# Side-chain replacements in a minibinder against a peroxiredoxin

The starting design was a helical minibinder of 92 residues, set against a peroxiredoxin from a Gemmatimonadota bacterium. All structures and changes in binding described here were computed, not measured.

Target sequence: MNFSDTRRIGLRWSGDALIFTGGTGDGPEIAIDGDSSQGPSPMELLLLSLAGCMAIDLRMILEKSRVPVKSLEIDATGERAGEAPKKYELIHLVCRITGPGEEHESQVQRALDLSRDKYCSVLHSLHPEISMDISVERT

Starting binder: GEERRRRIAEAVVEAIERDPERFIEEAEEEFEDNLDDIDIAIYIDLLKMATEEYAEDPSALEDFEEAAEIFAEDMVEEYPDAIERVARRALQ

Folding the sequences together gives this model.
């Protein structure tokens, strides 16, 4: 089965400040705010897209491993260069999972490794010079 | 039906446990045109990782056996004819 290799989004200025709204056209829209007041900034959205991609991978892979997951949360931070264009130099992600027991430790680590090393398309679309510090915690 | 799927699953587990590296090679060849299907790719990768961990640490036997059972059960449910061919070739 082939799937679309093209993704499309639209974005428009709200008419107010640095606030934009947009989406795929088929569902709810999101706000993007250069001042991070009425919605995340573009740099914050980049972190959310990365975290979302990894969370989805973890959910899919752990399901296929028959590992129970009660909750899955991600905290992400990014450190930006001091000079323009102030690109990320380091991104730190911590994936926190409840449900797996101690007996699932290797399976949880496998899931993280597979996402990081192969399946996370957002991660692999980012500039390779960005340092990535990605970990998973069972709680 | 159910009896056929059970028989195929047993053959798949036997093939994996006999020679997991040979089984994985045959599976990759059989599903070569389907590796863009993320579900198939994930199942094969999970079996690969369990195989590698067991090869490096014999105490991982139970994890490896569980991975083989899950692989067999889920792949037979979705791809019974293809995975039967893989098991047959791997056991030759």
């Amino acid at each position: 089965m082939n799937f679309s290799d093209t993704r499309r989004i639209g974005l428009r200025w709200s008419g107010d400040a640095l606030i934009f709204t947009g989406g795929t056209g088929d569902g709810p829209e999101i706000a993007i705010d250069g001042d991070s007041s009425q919605g995340p900034s573009p740099m914050e959205l980049l972190l959310l897209s990365l975290a979302g991609c990894m969370a989805i991978d973890l959910r899919m892979i752990l399901e296929k491993s028959r590992v129970p997951v009660k909750s899955l949360e991600i905290d992400a931070t990014g450190e930006r260069a001091g000079e323009a264009p102030k690109k990320y130099e380091l991104i730190h992600l911590v994936c926190r999972i409840t449900g797996p027991g101690e007996e699932h430790e290797s399976q949880v680590q496998r899931a993280l490794d597979l996402s990081r090393d192969k399946y996370c398309s957002v991660l692999h679309s980012l500039h390779p010079e960005i340092s990535m510090d990605i970990s998973v915690e069972r709680t | 039906g159910e009896e056929r799927r059970r028989r195929i699953a047993e053959a798949v587990v036997e093939a994996i446990e006999r020679d997991p590296e040979r089984f994985i090679e045959e599976a990759e060849e059989e599903f070569e045109d389907n590796l863009d299907d993320i579900d198939i790719a994930i199942y094969i990768d999970l079996l690969k990782m369990a195989t590698e961990e067991y090869a490096e640490d014999p105490s991982a036997l139970e994890d490896f056996e569980e991975a083989a059972e899950i692989f067999a059960e889920d792949m037979v449910e979705e791809y019974p004819d293809a995975i039967e061919r893989v098991a047959r070739r791997a056991l030759q």

The binder's third helix made most of the contacts. Its Ile38, Ile42, Leu46 and Met49 covered a helical target surface formed by Met60, Ile61, Lys64, Arg110, Leu114 and Tyr119, while its Asp39, Asp45 and Glu53 paired with target Lys64, Lys118 and Arg110, respectively. From the fourth helix, Ile70, Glu73 and Asp74 met Arg66 in a target loop.

## p.Leu46Tyr and p.Glu66Ile

This mutant was predicted to bind worse than the starting design. Tyr46 hydrogen-bonded to target Arg110 but gave up leucine's contact with Lys64, and binder Asp45 and Glu53 lost some packing, perhaps displaced by the larger ring. Binder position 66 only grazed target Gln107 in either form.

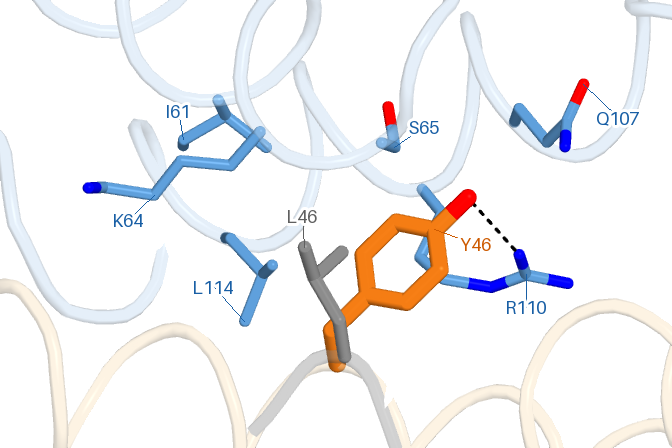
p.Leu46Tyr near target Ile61, Lys64, Arg110 and Leu114, with the old side chain gray, the new one orange and target residues blue. Throughout, dashed lines are the polar contacts of just the one model drawn; a bond that most other predictions lack is treated as absent in the text.

## p.Ile38Ala, p.Met49Leu and p.Glu73Lys

Predicted binding again fell below the start. Leu49 kept methionine's contacts, but Ala38 lost target Tyr119 and scarcely reached Met60, and Lys73 abolished a salt bridge to target Arg66. Either loss could have contributed.

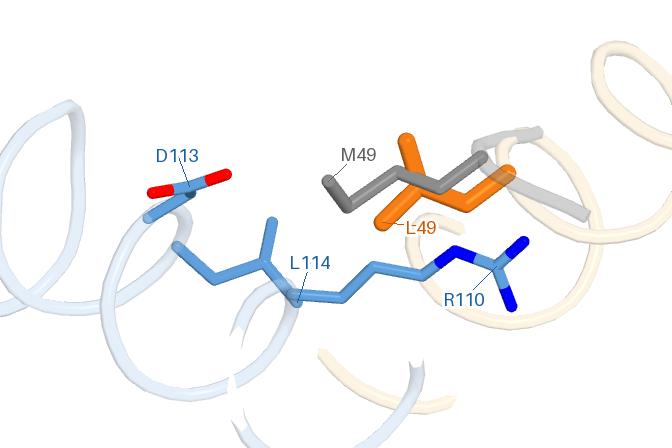
p.Met49Leu beside target Arg110, Asp113 and Leu114.

## p.Ile38Val and p.Ile70Glu

These replacements were predicted to bind far worse. The shorter Val38 kept target Tyr119 but lost Met60, and Glu70 no longer lay against target Arg66, despite their opposite charges. Binder Leu46 also drew away from target Ile61 and Lys64.

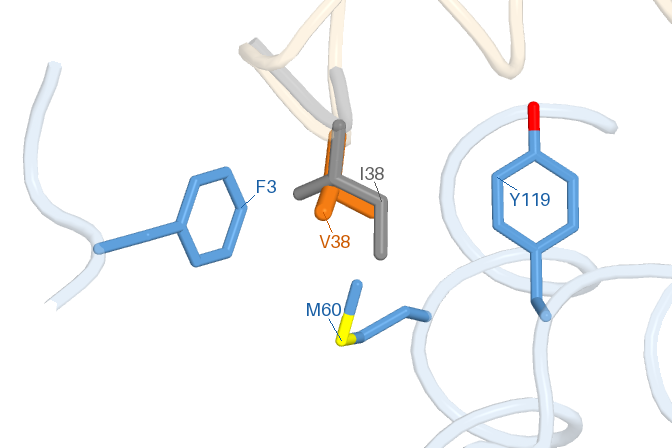
p.Ile38Val with target Phe3, Met60 and Tyr119.

## p.Tyr43Phe, p.Asp45Glu and p.Glu53Ile

The mutant was expected to bind far worse, and could not be placed reliably on the target. The original residues had engaged target Lys64, Lys118, Tyr119 and Arg110, among others, but without a dependable structure the cause remained unclear.

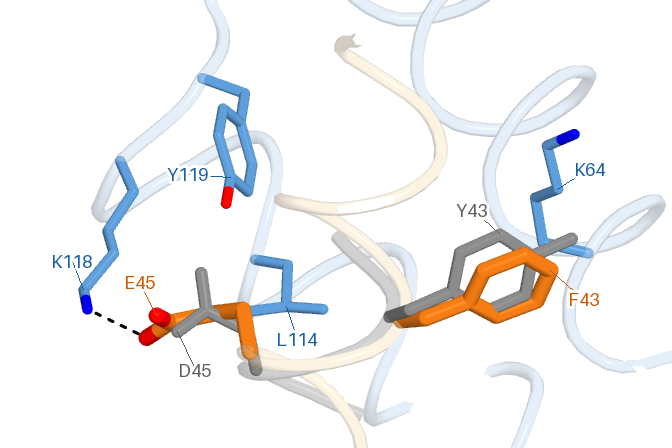
p.Asp45Glu and p.Tyr43Phe with target Lys64, Leu114, Lys118 and Tyr119.

## p.Ala67Met

This single replacement was predicted to bind better and became the running best. Alanine had made no stable contact, and methionine only brushed target Lys64. However, binder Asp63 gained a hydrogen bond to target Gln107 and a salt bridge to Arg110, suggesting an indirect benefit through the seating of the fourth helix.

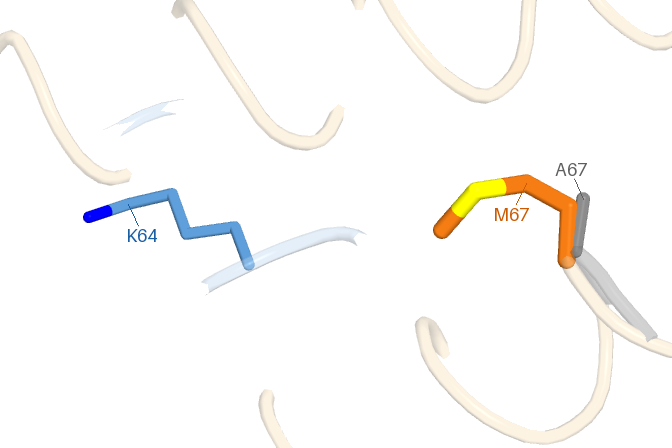
p.Ala67Met near target Lys64.

## p.Ile70Tyr

Predicted binding was essentially unchanged, so Ile70 stayed. Tyrosine preserved the packing against target Arg66 and added Ser65, while binder Leu46 lost target Lys64. The position evidently had room for a large uncharged ring.

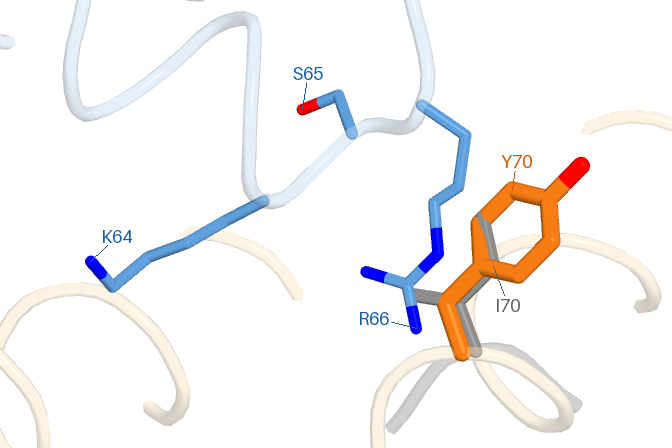
p.Ile70Tyr beside target Lys64, Ser65 and Arg66.

## p.Ile70Lys

The lysine mutant was predicted to bind far worse than the running best. It still lay against target Arg66 and hydrogen-bonded to the backbone of Ser65, but a positive charge beside arginine probably cost more than that bond returned.

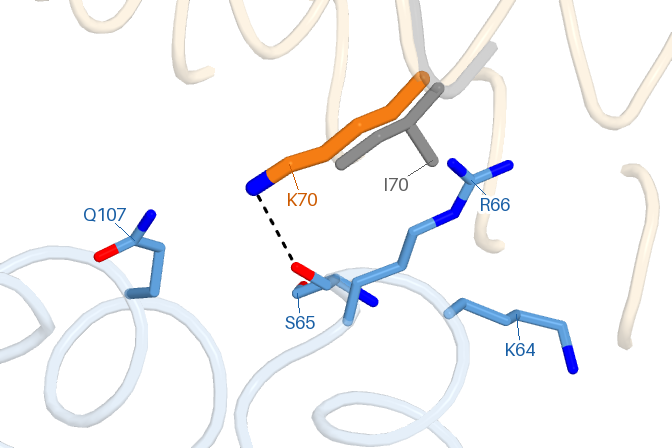
p.Ile70Lys with target Lys64, Ser65, Arg66 and Gln107.

## p.Ile42Ala, p.Asp45Glu and p.Asp63His

Much worse binding was predicted for this combination. Ala42 lost target Ile61 and Tyr119, and Glu45 kept the Lys118 salt bridge but also lost Tyr119, leaving that ring with less support. His63 merely rested on target Gln107, without aspartate's polar bonds.

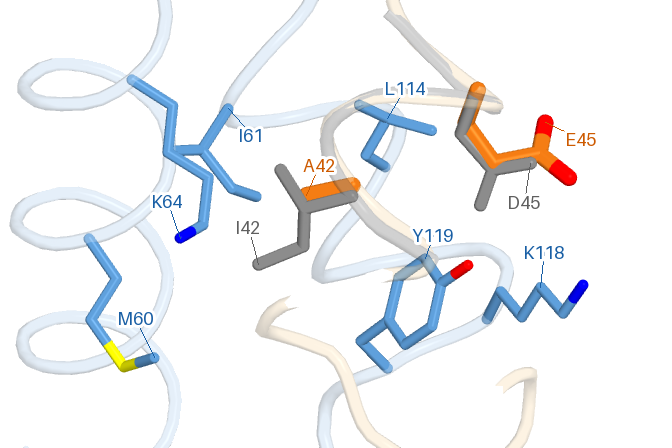
p.Asp45Glu and p.Ile42Ala with target Ile61, Lys64, Lys118 and Tyr119.

## p.Glu28Leu, p.Ala41Ser and p.Glu66Asn

This mutant was predicted to bind better, and all three replacements were carried forward. Ser41 kept alanine's packing and backbone hydrogen bond with target Tyr119, and added hydrogen bonds to Lys118 and Tyr119. Binder positions 28 and 66 made no lasting contact before or after, so the serine hydroxyl was a plausible, though unisolated, explanation.

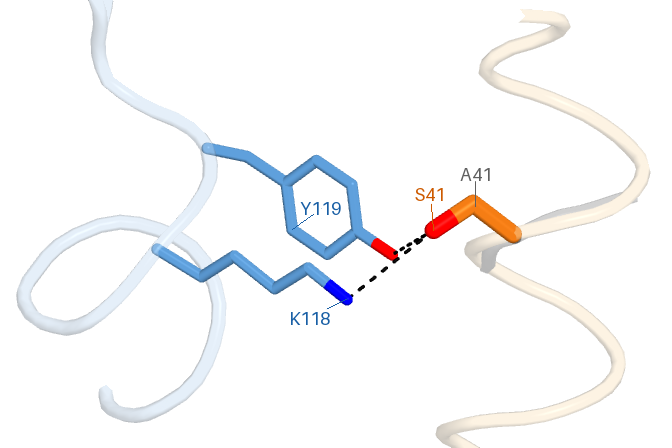
p.Ala41Ser beside target Lys118 and Tyr119.

## p.Asp39Ser and p.Thr51Ser

The pair was predicted to bind about as well as the running best and was not kept. Ser39 traded a salt bridge with target Lys64 for a hydrogen bond, apparently an adequate substitute here. Binder position 51 remained outside the interface.

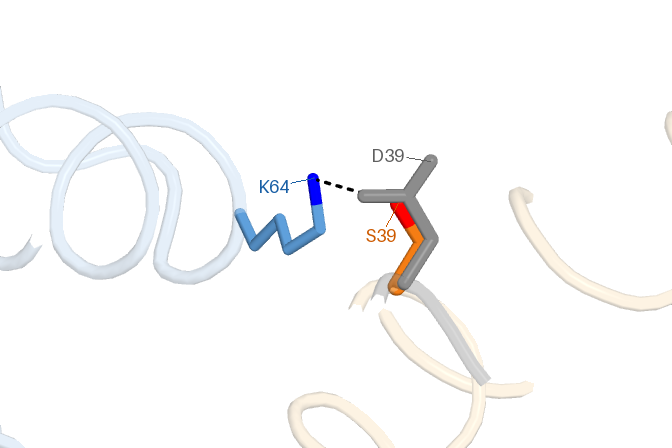
p.Asp39Ser next to target Lys64.

## p.Leu46Val and p.Asp74Ile

Binding was predicted to be far worse. Valine, shorter than leucine, only skimmed target Ile61, Arg110 and Leu114, and Ile74 could not form aspartate's salt bridge with target Arg66. Central packing and peripheral charge pairing were thus lost together.

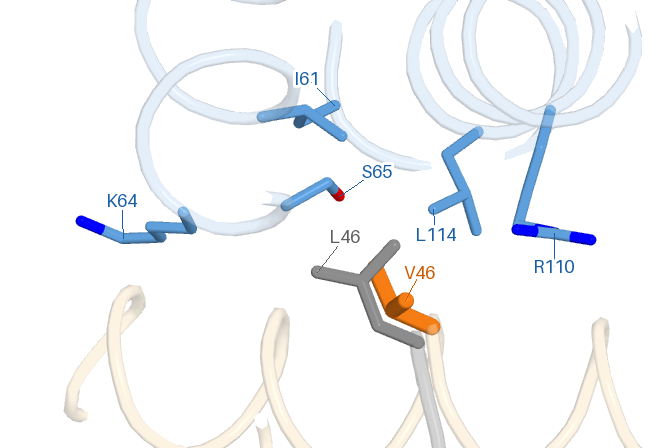
p.Leu46Val among target Ile61, Lys64, Arg110 and Leu114.

## p.Asp39Tyr and p.Asp63Ala

This mutant, too, was expected to bind far worse. Removing both carboxylates broke the salt bridges to target Lys64 and Arg110, and the new side chains offered almost no contact in return. Binder Leu46 also lost target Arg110 and Leu114.

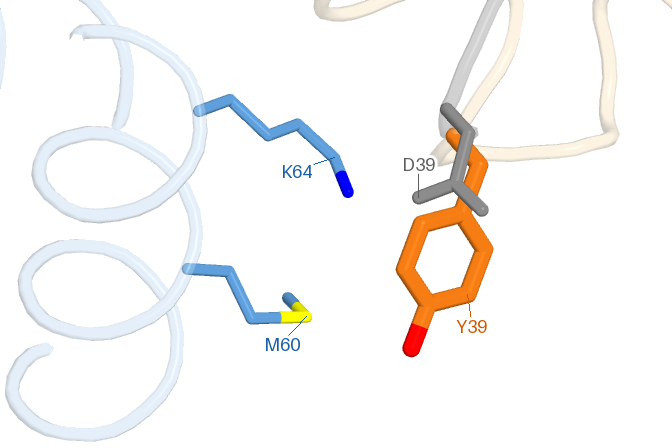
p.Asp39Tyr near target Met60 and Lys64.

## p.Ile38Glu, p.Tyr43Ser and p.Ile70Asp

The prediction was for much worse binding. Glu38 lost target Met60 and brought a negative charge close to target Asp57, a likely repulsion. Ser43 exchanged packing on target Lys64 for a hydrogen bond, and Asp70 gained a salt bridge to target Arg66, but these bonds did not rescue the mutant.

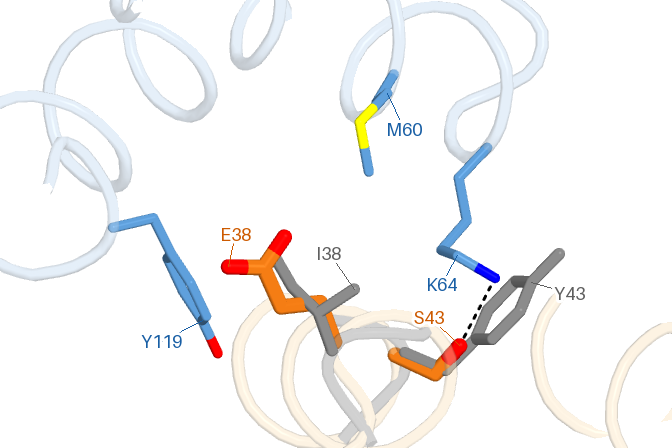
p.Ile38Glu and p.Tyr43Ser with target Met60, Lys64 and Tyr119.

## p.Asp39Tyr and p.Ile42Phe

This pair was predicted to bind far worse, with no trustworthy placement on the target. Ile42 had fitted among target Ile61, Lys64 and Tyr119, where a phenyl ring may have been too bulky, and Tyr39 removed a charge partner for Lys64.

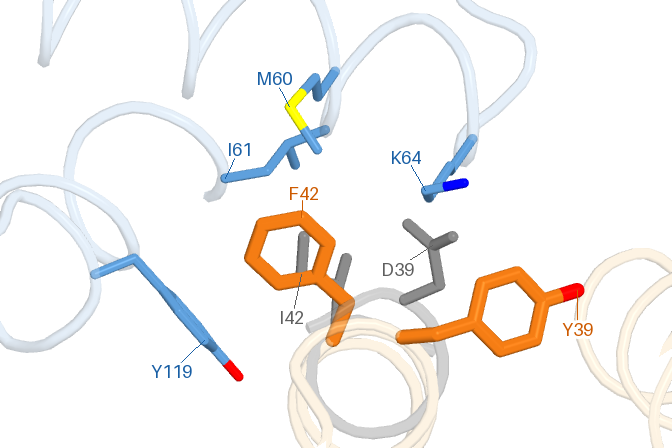
p.Ile42Phe and p.Asp39Tyr with target Met60, Ile61, Lys64 and Tyr119.

## p.Ile42Phe and p.Ile70Glu

Far worse binding was again predicted, and the complex was similarly uncertain. Crowding by Phe42 remained plausible, but Glu70, which replaced the isoleucine against target Arg66, had already appeared in a poor mutant, so their effects could not be separated.

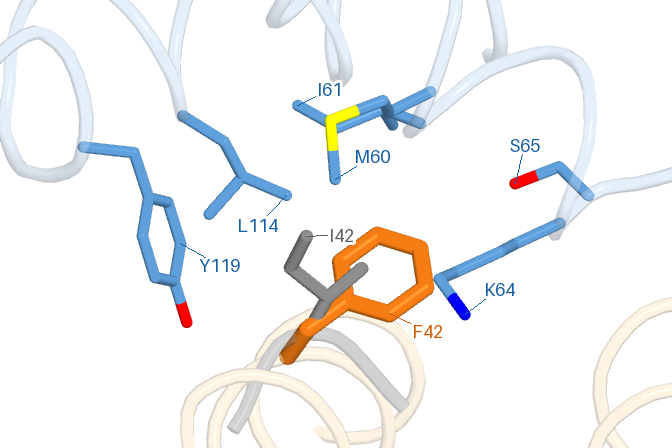
p.Ile42Phe among target Ile61, Lys64, Leu114 and Tyr119.

## p.Met49Glu and p.Glu77Ala

The mutant was predicted to bind better and became the running best. Glu49 packed against target Arg110 and Leu114 as methionine had, and binder position 77 had no stable contact in either form. An acid near Arg110 may have helped, but no new salt bridge appeared, and the contacts did not explain the gain.

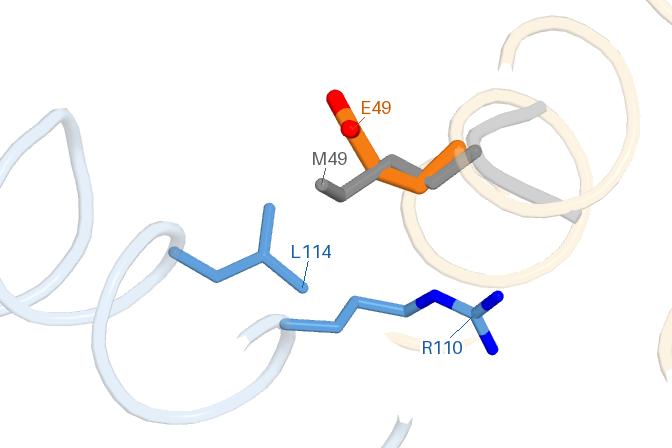
p.Met49Glu beside target Arg110 and Leu114.

## p.Asp36Ser

This replacement left predicted binding about the same and was not retained. Neither side chain made steady contact with the target from this binder loop.

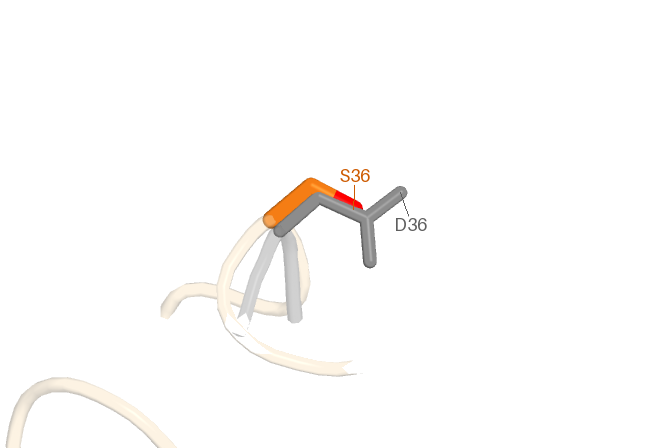
p.Asp36Ser, with no target residue close enough to be drawn.

## p.Asp39Ser and p.Tyr43Lys

These replacements were predicted to bind worse than the running best. Ser39 lost the salt bridge and now hardly reached target Lys64, while Lys43 lay against that lysine in place of tyrosine. Since Ser39 had been tolerated earlier, the added positive charge was the likelier liability.

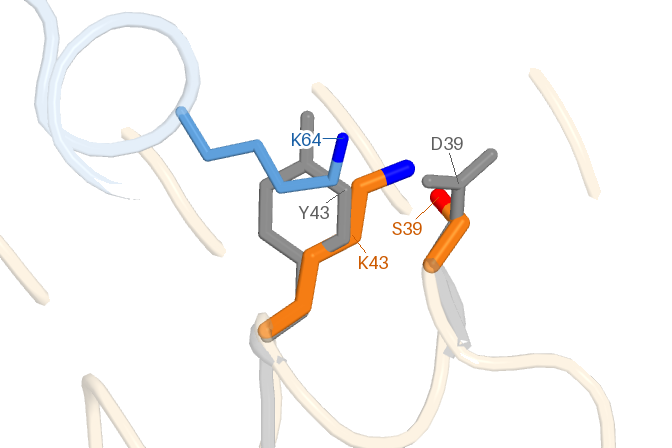
p.Asp39Ser and p.Tyr43Lys around target Lys64.

## The final design and the target's preferences

The best design carried p.Glu28Leu, p.Ala41Ser, p.Met49Glu, p.Glu66Asn, p.Ala67Met and p.Glu77Ala. It was predicted to bind far better than the start, with a confidently modelled interface.

Final binder: GEERRRRIAEAVVEAIERDPERFIEEALEEFEDNLDDIDISIYIDLLKEATEEYAEDPSALEDFENMAEIFAEDMVAEYPDAIERVARRALQ

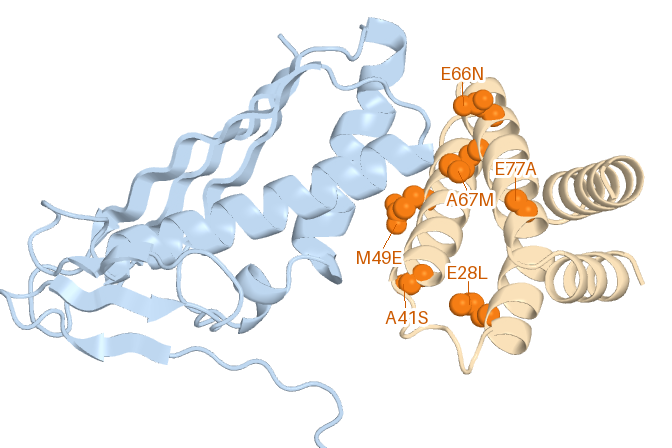
The final complex, with the target pale blue, the binder pale orange and side chains differing from the start as orange spheres.

The predictions favored an aliphatic core of binder Ile38, Ile42 and Leu46 over the target surface around Ile61, Lys64, Leu114 and Tyr119, with binder Ser41 and Asp45 hydrogen-bonding to Tyr119. Around this core they favored acids facing the target's basic residues: Asp39 at Lys64, Asp45 at Lys118, Glu49, Glu53 and Asp63 at Arg110, and Glu73 and Asp74 at Arg66. Binder position 39 also tolerated serine, position 67 preferred methionine to alanine, and position 70 suited a bulky uncharged residue, either isoleucine or tyrosine.

The clearest thing to avoid was lysine at binder position 70. On evidence from combined replacements only, the predictions also disfavored shrinking or enlarging the core residues, lengthening Asp45, removing the acids at 63, 73 or 74, and placing an acid at 38 or 70 or a lysine at 43.